Engineer: The target is a blue (type 1) copper domain-containing protein from unclassified Candidatus Rokubacteria, and the site lies mostly on its loops.

Target sequence: MRLRGVAIGWAIAVAAATAADAATGVNVQLFQFRPGAIAVKSGERVTWTNQDDIEHTVTAGVPAEPDGRFDFTLDGKGTTASTAFPTPGTYTYFCRRHQHMRGEVKVN

Starting nanobody: QLQLVESGGGLVQAGGSLRLSCTASGSVRDMGWFRQGPGKEREFVAYIDLSKGTLYYADSVKGRFTISRDNAKNTLYLQMNSLKSEDTAVYYCAANEKNRKYYEVWGKGTRVTVSS

Predicted starting complex, target first:
């Protein structure tokens, strides 16, 4: 009987799970990268969203040695930046303005 | 060159209060407090954006700690109430210099010990 339509709510929840906030999204919030470390597959994109009403950056490398791979400015709340990671490896990054803020993308 | 000097740390019993101060030697555009507990990484506590007056607090201190500033004295305060043993840390003041792009300066820190 199709009154089983009960499974209904089920299917809807599954469809939403592919948003890549966990796999592709990082919130820049309360002077932290959240999550501080993520893993993605080669070729996946990562998007940073600034939730603080202050400038942050997403700058590849470490504060003493920026490596030039990327350097995004997130100038205020709601600003975003995104890049793809085609090559496997571990990519560290930091905020140039608040240099205790560190993050990592592991690309498999 | 910008310098930050913290003061007001000490030993206090749980449930007690303490007020930290951080005096800046020059102009800043934002300032805040961070802390490092034993064996832990440095973590965010509270921050102020001086251009907008926006205040930020870590969830673990919200409602217990208050950040404020005396602009005439170029001094940032952290009022810490209802202290817990988990608040034991070296507290650092940090600021970005107003007239230099991406120039963050840290103080030497002031130790807070909360005993049970």
């Amino acid at each position: 009987m199709r009154l089983r339509g009960v499974a209904i709510g089920w299917a809807i929840a599954v469809a939403a799970a592919t948003a890549a906030d966990a796999a592709t999204g990082v919130n820049v919030q309360l002077f932290q990268f959240r999550p501080g470390a993520i893993a993605v597959k080669s070729g996946e994109r990562v998007t940073w969203t600034n939730q603080d009403d202050i400038e942050h950056t997403v700058t590849a490398g470490v504060p003493a040695e920026p490596d030039g791979r990327f350097d995004f400015t997130l100038d205020g709340k709601g600003t975003t930046a995104s890049t793809a990671f085609p090559t496997p490896g571990t990519y560290t990054y930091f905020c140039r303005r608040h240099q205790h803020m560190r993050g990592e993308v592991k690309v498999n | 060159q910008l310098q930050l000097v913290e003061s007001g740390g000490g030993l206090v019993q749980a449930g007690g209060s303490l007020r930290l101060s951080c005096t800046a030697s020059g102009s800043v555009r934002d300032m805040g407090w961070f802390r490092q507990g034993p064996g832990k990484e440095r973590e965010f506590v509270a921050y102020i954006d001086l251009s907008k007056g926006t205040l930020y607090y870590a969830d673990s201190v919200k409602g217990r700690f208050t950040i404020s500033r005396d602009n005439a004295k170029n001094t940032l305060y952290l009022q810490m109430n209802s202290l817990k043993s988990e608040d034991t840390a070296v507290y650092y003041c940090a600021a970005n210099e107003k007239n230099r792009k991406y120039y963050e300066v840290w103080g030497k820190g002031t130790r807070v010990t909360v005993s049970s």

Analyst: All structures and binding effects here come from computation rather than measurement. Numbering runs sequentially along each chain, without an antibody scheme. The target's site includes hydrophobic Leu30, Phe31 and Ile54, acidic Asp52 and Asp53, and a polar stretch of Arg96, Arg97, His98, Gln99 and His100. Each step is built on and compared with the reference, the best design so far.

Engineer: Any binding penalty from D49L/Y102N, in CDR2 and CDR3?

Analyst: Yes, a predicted penalty, so neither mutation is kept. Leu49 rests against target Ile54 as the aspartate did. Asn102 hydrogen-bonds to target Arg96 and Gln99, but gives up the tyrosine's bond to Glu55 and its packing across Glu55, Thr57, Arg96 and Arg97. Either mutation could be responsible.

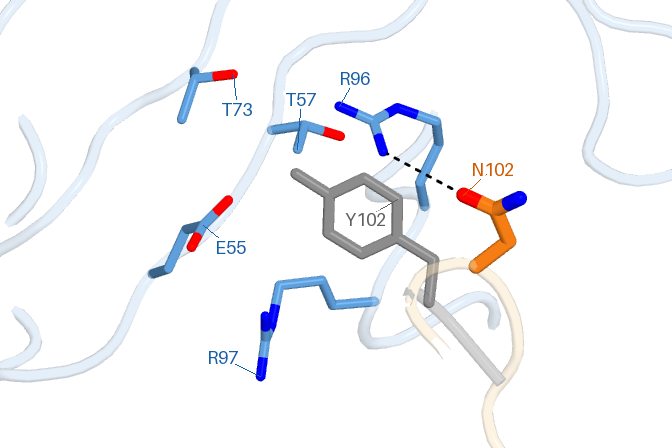
Y102N, old side chain gray and new orange, with target Glu55, Thr57, Arg96 and Arg97 in blue. Only one of the repeated predictions is pictured each time, with dashes for its possible hydrogen bonds; the text follows the consensus of the predictions, so the two can differ.

Engineer: Is K52R/Y102E, in the same loops, predicted to strengthen or weaken binding?

Analyst: Predicted to weaken it greatly, with no reliable pose. In the reference, Lys52 forms a salt bridge with target Asp53. Arginine retains that charge, whereas Glu102 might repel target Glu55.

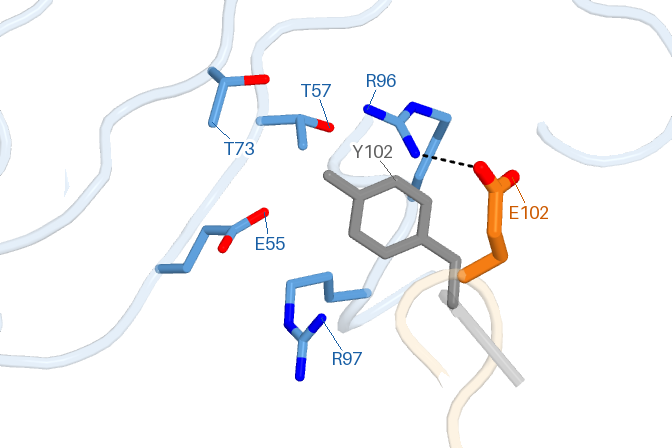
Y102E beside target Glu55, Arg96 and Arg97.

Engineer: Briefly, how does R29E/Y47F change binding?

Analyst: It erodes predicted binding. In CDR1, Glu29 removes a positive charge beside target Arg97 but hardly reaches that residue. At the edge of CDR2, Phe47 keeps the tyrosine's contact with target Phe31. Target Glu55 gains a salt bridge with binder Lys101 and loses packing with binder Tyr102. No clear cause emerges.

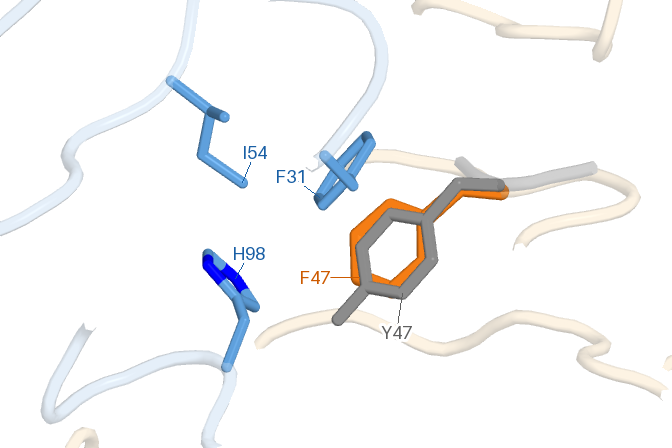
Y47F beside target Phe31, Ile54 and His98.

Engineer: Does Y47M/N96F carry a penalty?

Analyst: A large predicted one, and the binder cannot be placed with confidence. Methionine removes the ring lying against target Phe31, while phenylalanine replaces the CDR3 asparagine bonded to the backbone of target Arg97. Both losses may matter.

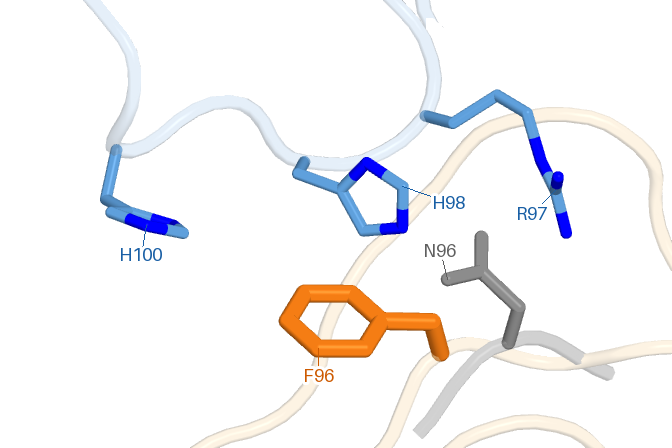
N96F beside target Arg97, His98 and His100.

Engineer: Should T54R/N96Y strengthen or weaken binding?

Analyst: It is predicted to weaken it. CDR2's Thr54 only grazes target Asp53; Arg54 forms a salt bridge there, but binder Lys52 loses its own. Tyr96 trades the backbone bond for packing on target Arg97 and His98. Despite new hydrogen bonds elsewhere, CDR1 loses packing on target Ile54 and Arg97, so the gains seem to displace existing contacts.

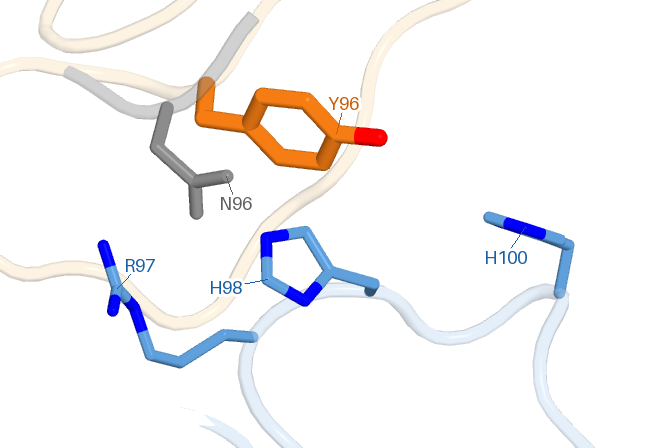
N96Y beside target Arg97, His98 and His100.

Engineer: What does Y47N/Y56N, on either flank of CDR2, do to binding?

Analyst: It boosts predicted binding and becomes the reference. Both asparagines still touch target Phe31, and Asn56 keeps the bond to target Asp53's backbone while its packing moves from Asp52 to Asp53. The pose shifts: binder Asp30 bonds to target His98, binder Phe34 reaches Phe31, and binder Asp49 pairs with target Arg97. Binder Lys52 loses its salt bridge to Asp53, and binder Tyr102 leaves target Glu55. The smaller side chains may let the surfaces settle together differently.

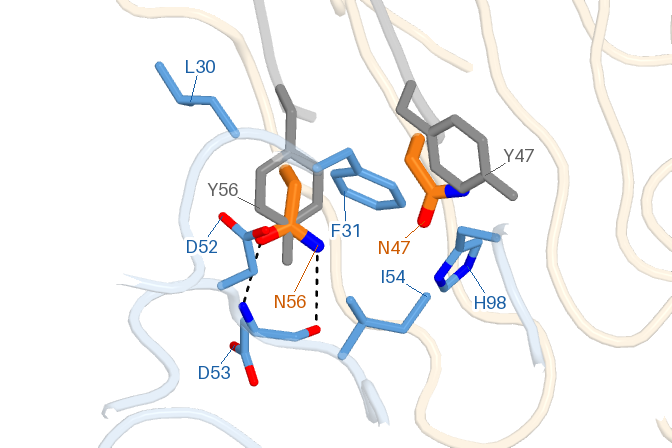
Y47N/Y56N beside target Phe31, Asp52, Asp53 and His98.

Engineer: Any penalty from D30T/Y102R?

Analyst: Yes, a heavy one is predicted, with no dependable pose. Threonine cannot supply Asp30's salt bridge to target Arg97. Arg102 also puts a positive charge where tyrosine bonded to target Arg96. Both plausibly suit this basic patch poorly.

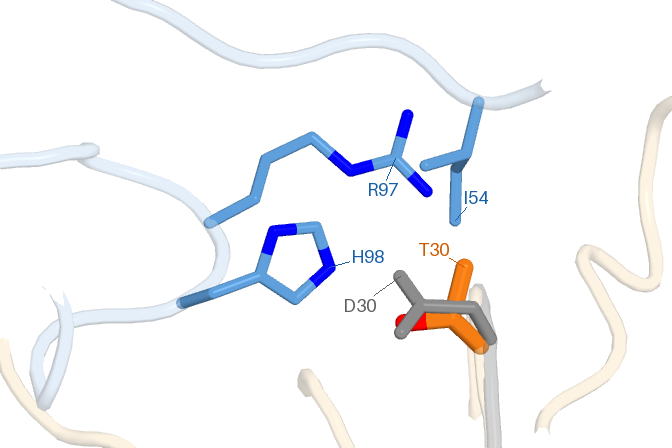
D30T laid onto the earlier pose, with target Ile54, Arg97 and His98.

Engineer: Stronger or weaker with R29Q/D30E?

Analyst: Predicted to be weaker. Glu30 preserves the aspartate's contacts with target Ile54, Arg97 and His98, but Gln29 has no lasting partner. Binder Asn96 also stops packing on Arg97, although binder Lys101 pairs with target Glu55. Looser packing around Arg97 may be the cost.

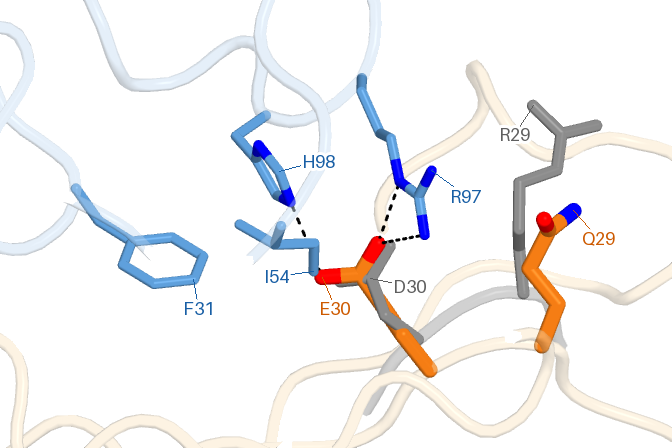
R29Q/D30E beside target Ile54, Arg97 and His98.

Engineer: How does Y102L/Y103N, in CDR3, change binding?

Analyst: It improves modelled binding, and both mutations join the reference. Leu102 gives up the tyrosine's contacts with target Arg96 and Gln99 to lie against Pro63, a suitable nonpolar partner. Where Tyr103 only brushed the target, Asn103 bonds to Gln99 through both backbone and side chain. Binder Glu104 gains packing there too, so a closer fit around Gln99 may explain the benefit.

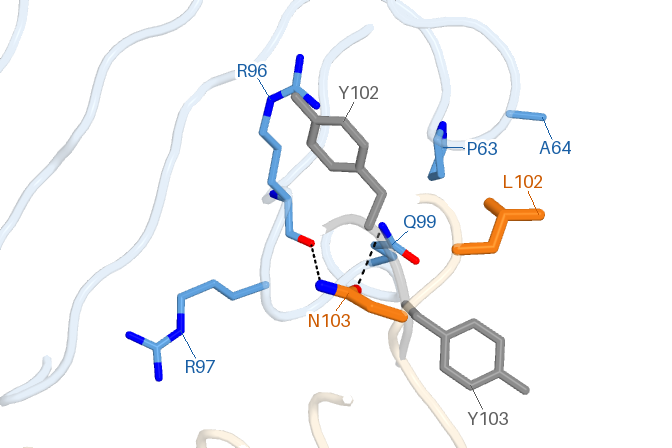
Y102L/Y103N, the old binder laid onto the new pose, with target Pro63, Arg96 and Gln99.

Engineer: Is there a binding cost to K101P/E104M, also in CDR3?

Analyst: A steep predicted cost, leaving the pose uncertain. Lys101's backbone bonds to target Gln99, and proline could disturb that geometry. Glu104 lies along target His98, Gln99 and His100, making hydrogen bonds that methionine's side chain is unlikely to replace.

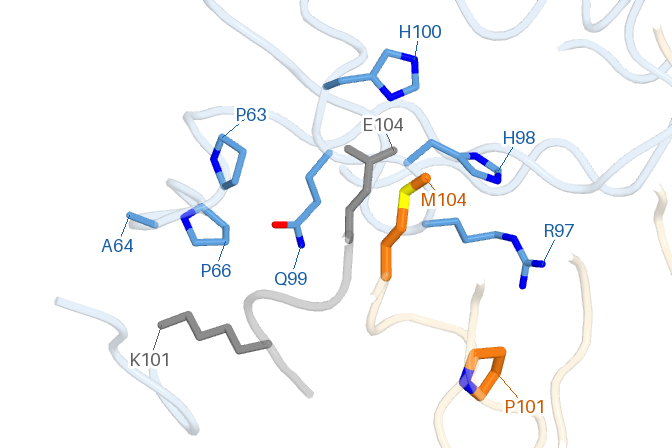
K101P/E104M beside target Pro63, His98, Gln99 and His100.

Engineer: Does L102M/E104I strengthen or weaken binding?

Analyst: It is expected to weaken it sharply, and no trustworthy pose emerges. Methionine is a fairly conservative replacement for the leucine on target Pro63. Suspicion therefore falls on losing Glu104's polar contacts, though that change is not isolated.

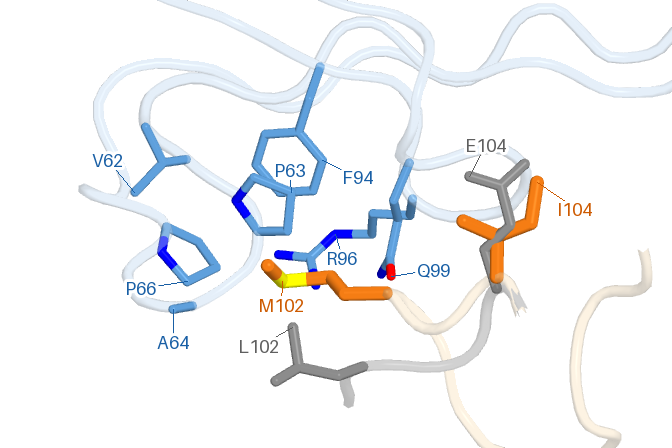
L102M/E104I laid onto the earlier pose, with target Pro63, Arg96 and Gln99.

Engineer: What is the effect of N56K/E104S?

Analyst: Predicted binding drops a long way, with no settled pose. Lysine may fit poorly where Asn56 meets target Phe31 and Asp53. Serine is polar, but probably too short to reproduce Glu104's bonds to target Gln99 and His100.

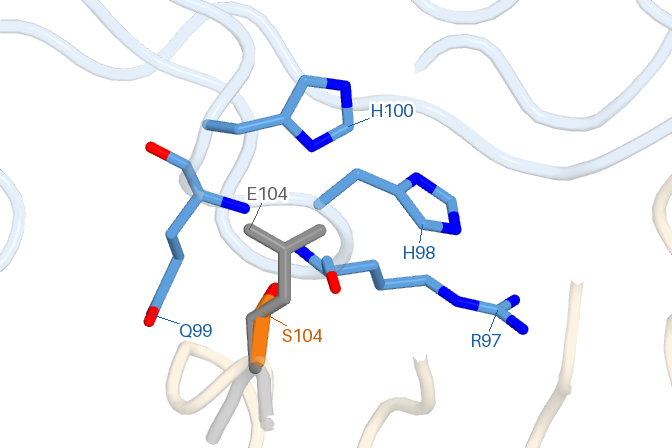
E104S laid onto the earlier pose, with target His98, Gln99 and His100.

Engineer: Any penalty from N96Y/K101E?

Analyst: Yes, a large computed penalty. Tyr96 again swaps the bond to target Arg97's backbone for packing on Arg97 and His98. Glu101 forms a salt bridge with target Arg96 in place of a backbone bond to Gln99. Binder Leu102 moves from Pro63 to that arginine, and binder Asn103 loses a bond to Gln99. The new charge pair may pull CDR3 out of position.

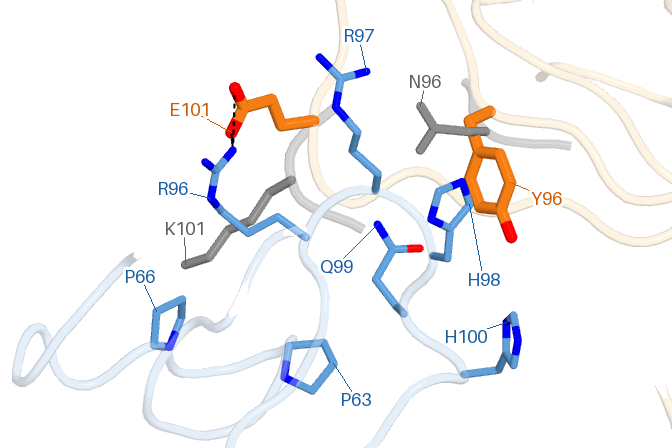
N96Y/K101E beside target Pro63, Arg96, Arg97 and Gln99.

Engineer: Is D49Y/N56Y expected to bind more or less strongly?

Analyst: Much less strongly in the prediction, which yields no convincing pose. Asp49 touches target Ile54 and pairs with Arg97, and tyrosine removes that charge. A second ring, replacing Asn56 beside target Phe31 and Asp53, may add crowding.

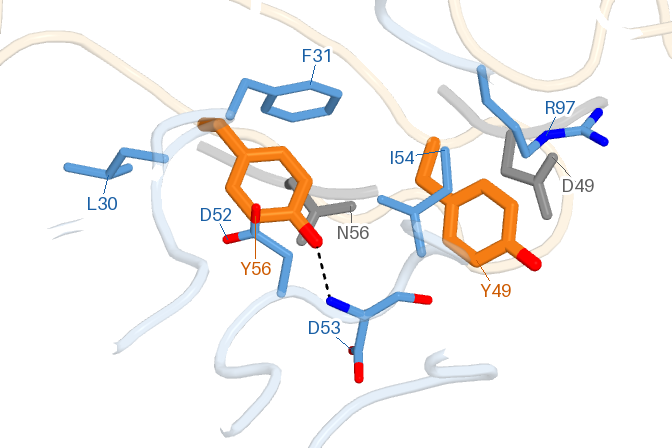
D49Y/N56Y beside target Phe31, Asp53, Ile54 and Arg97.

Engineer: How does R29Q/N47I affect binding?

Analyst: It severely erodes predicted binding. Gln29 removes the like charge near target Arg97 and packs against it, while Ile47 touches target Phe31 as asparagine did. These contacts do not explain the loss.

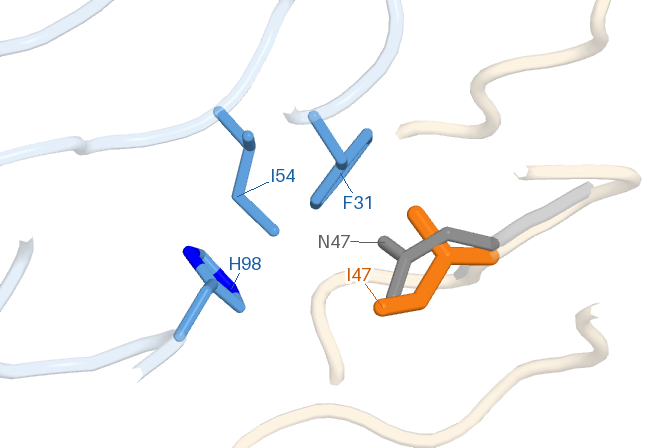
N47I beside target Phe31, Ile54 and His98.

Engineer: Does N47Y/N56Y cost anything?

Analyst: Yes, a great deal of predicted binding. The restored tyrosines still touch target Phe31, and Tyr56 keeps the bond to target Asp53's backbone. However, binder Asp30, Phe34 and Lys52 lose their respective links to target His98, Phe31 and Asp75. This reversal supports the idea that the asparagine pair helps by allowing contacts elsewhere.

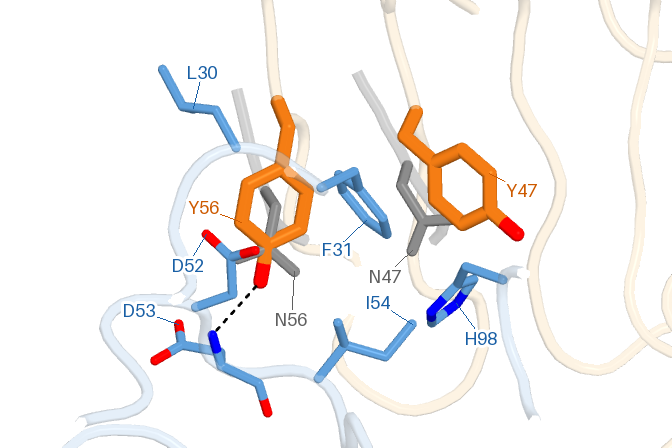
N47Y/N56Y beside target Phe31, Asp52, Asp53 and His98.

Engineer: Would R29Y/E104N strengthen or weaken binding?

Analyst: It is predicted to weaken it greatly, and the pose is unresolved. Tyr29 puts a ring where arginine sat near target Arg97. Asn104 can form hydrogen bonds, but lacks the reach and charge that glutamate may need at target Gln99 and His100.

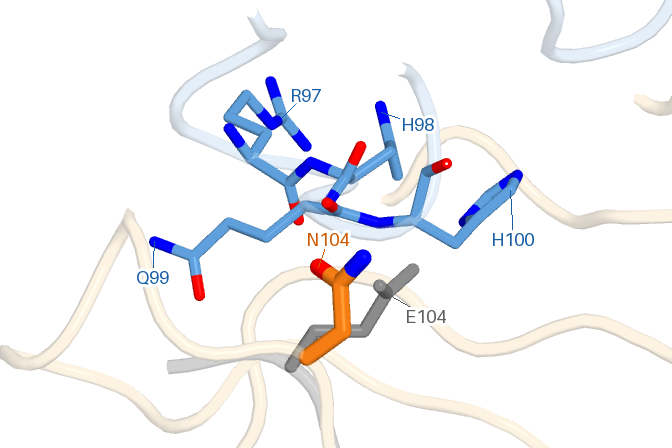
E104N laid onto the earlier pose, with target His98, Gln99 and His100.

Engineer: What does R29K/L102F do to binding?

Analyst: It reduces predicted binding, so the reference stands. Lys29 stays positive and scarcely meets target Arg97. Phe102 lies against target Arg96 and Arg97 instead of Pro63 and makes a backbone bond to Gln99. Meanwhile, binder Asn103 loses a bond to Gln99 and binder Glu104 loses packing there, suggesting that the ring unsettles its neighbours.

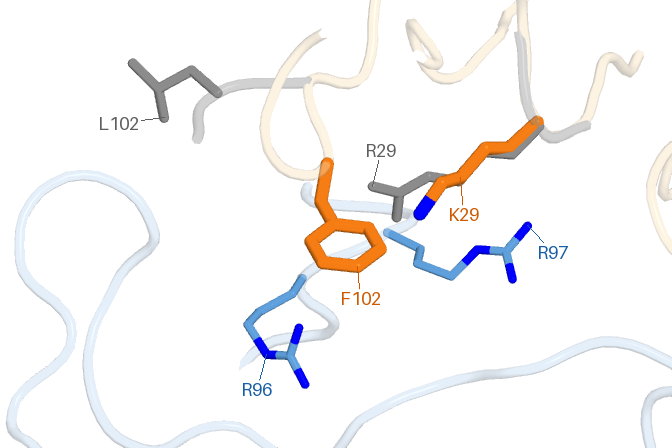
R29K/L102F, the old binder laid onto the new pose, with target Arg96 and Arg97.

Engineer: Which design is best overall?

Analyst: The one carrying Y47N/Y56N/Y102L/Y103N. It is predicted to bind far better than the start, with a confidently modelled interface.

Final sequence: QLQLVESGGGLVQAGGSLRLSCTASGSVRDMGWFRQGPGKEREFVANIDLSKGTLNYADSVKGRFTISRDNAKNTLYLQMNSLKSEDTAVYYCAANEKNRKLNEVWGKGTRVTVSS

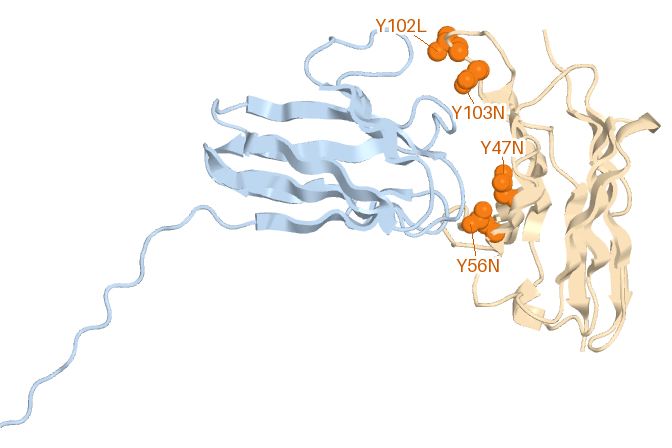
The final complex, target pale blue and binder pale orange, with side chains that differ from the start as orange spheres.

Engineer: What does this target want from a binder?

Analyst: The predictions favor acidic side chains at binder positions 30 and 49, pairing with target Arg97 and touching Ile54. Binder aromatics Phe34, Phe44 and Trp106 cover target Leu30, Phe31 and His100, though none is varied here. Beside Phe31, asparagines at binder positions 47 and 56 are preferred to a pair of tyrosines.

In CDR3, they favor hydrogen bonds along the target's polar loop: binder Asn96 to Arg97's backbone, Lys101's backbone and Asn103 to Gln99, and Glu104 to Gln99 and His100. Binder Leu102 adds a nonpolar contact with target Pro63.

They argue against aromatics at binder position 96 and against removing the acids at 30, 49 or 104. Variants replacing binder Arg29 also fare worse, despite its like charge near target Arg97. Because the mutations come in pairs, each single-position preference is an inference. Avoid judging a mutation by one new salt bridge, since here such gains often come with lost contacts nearby.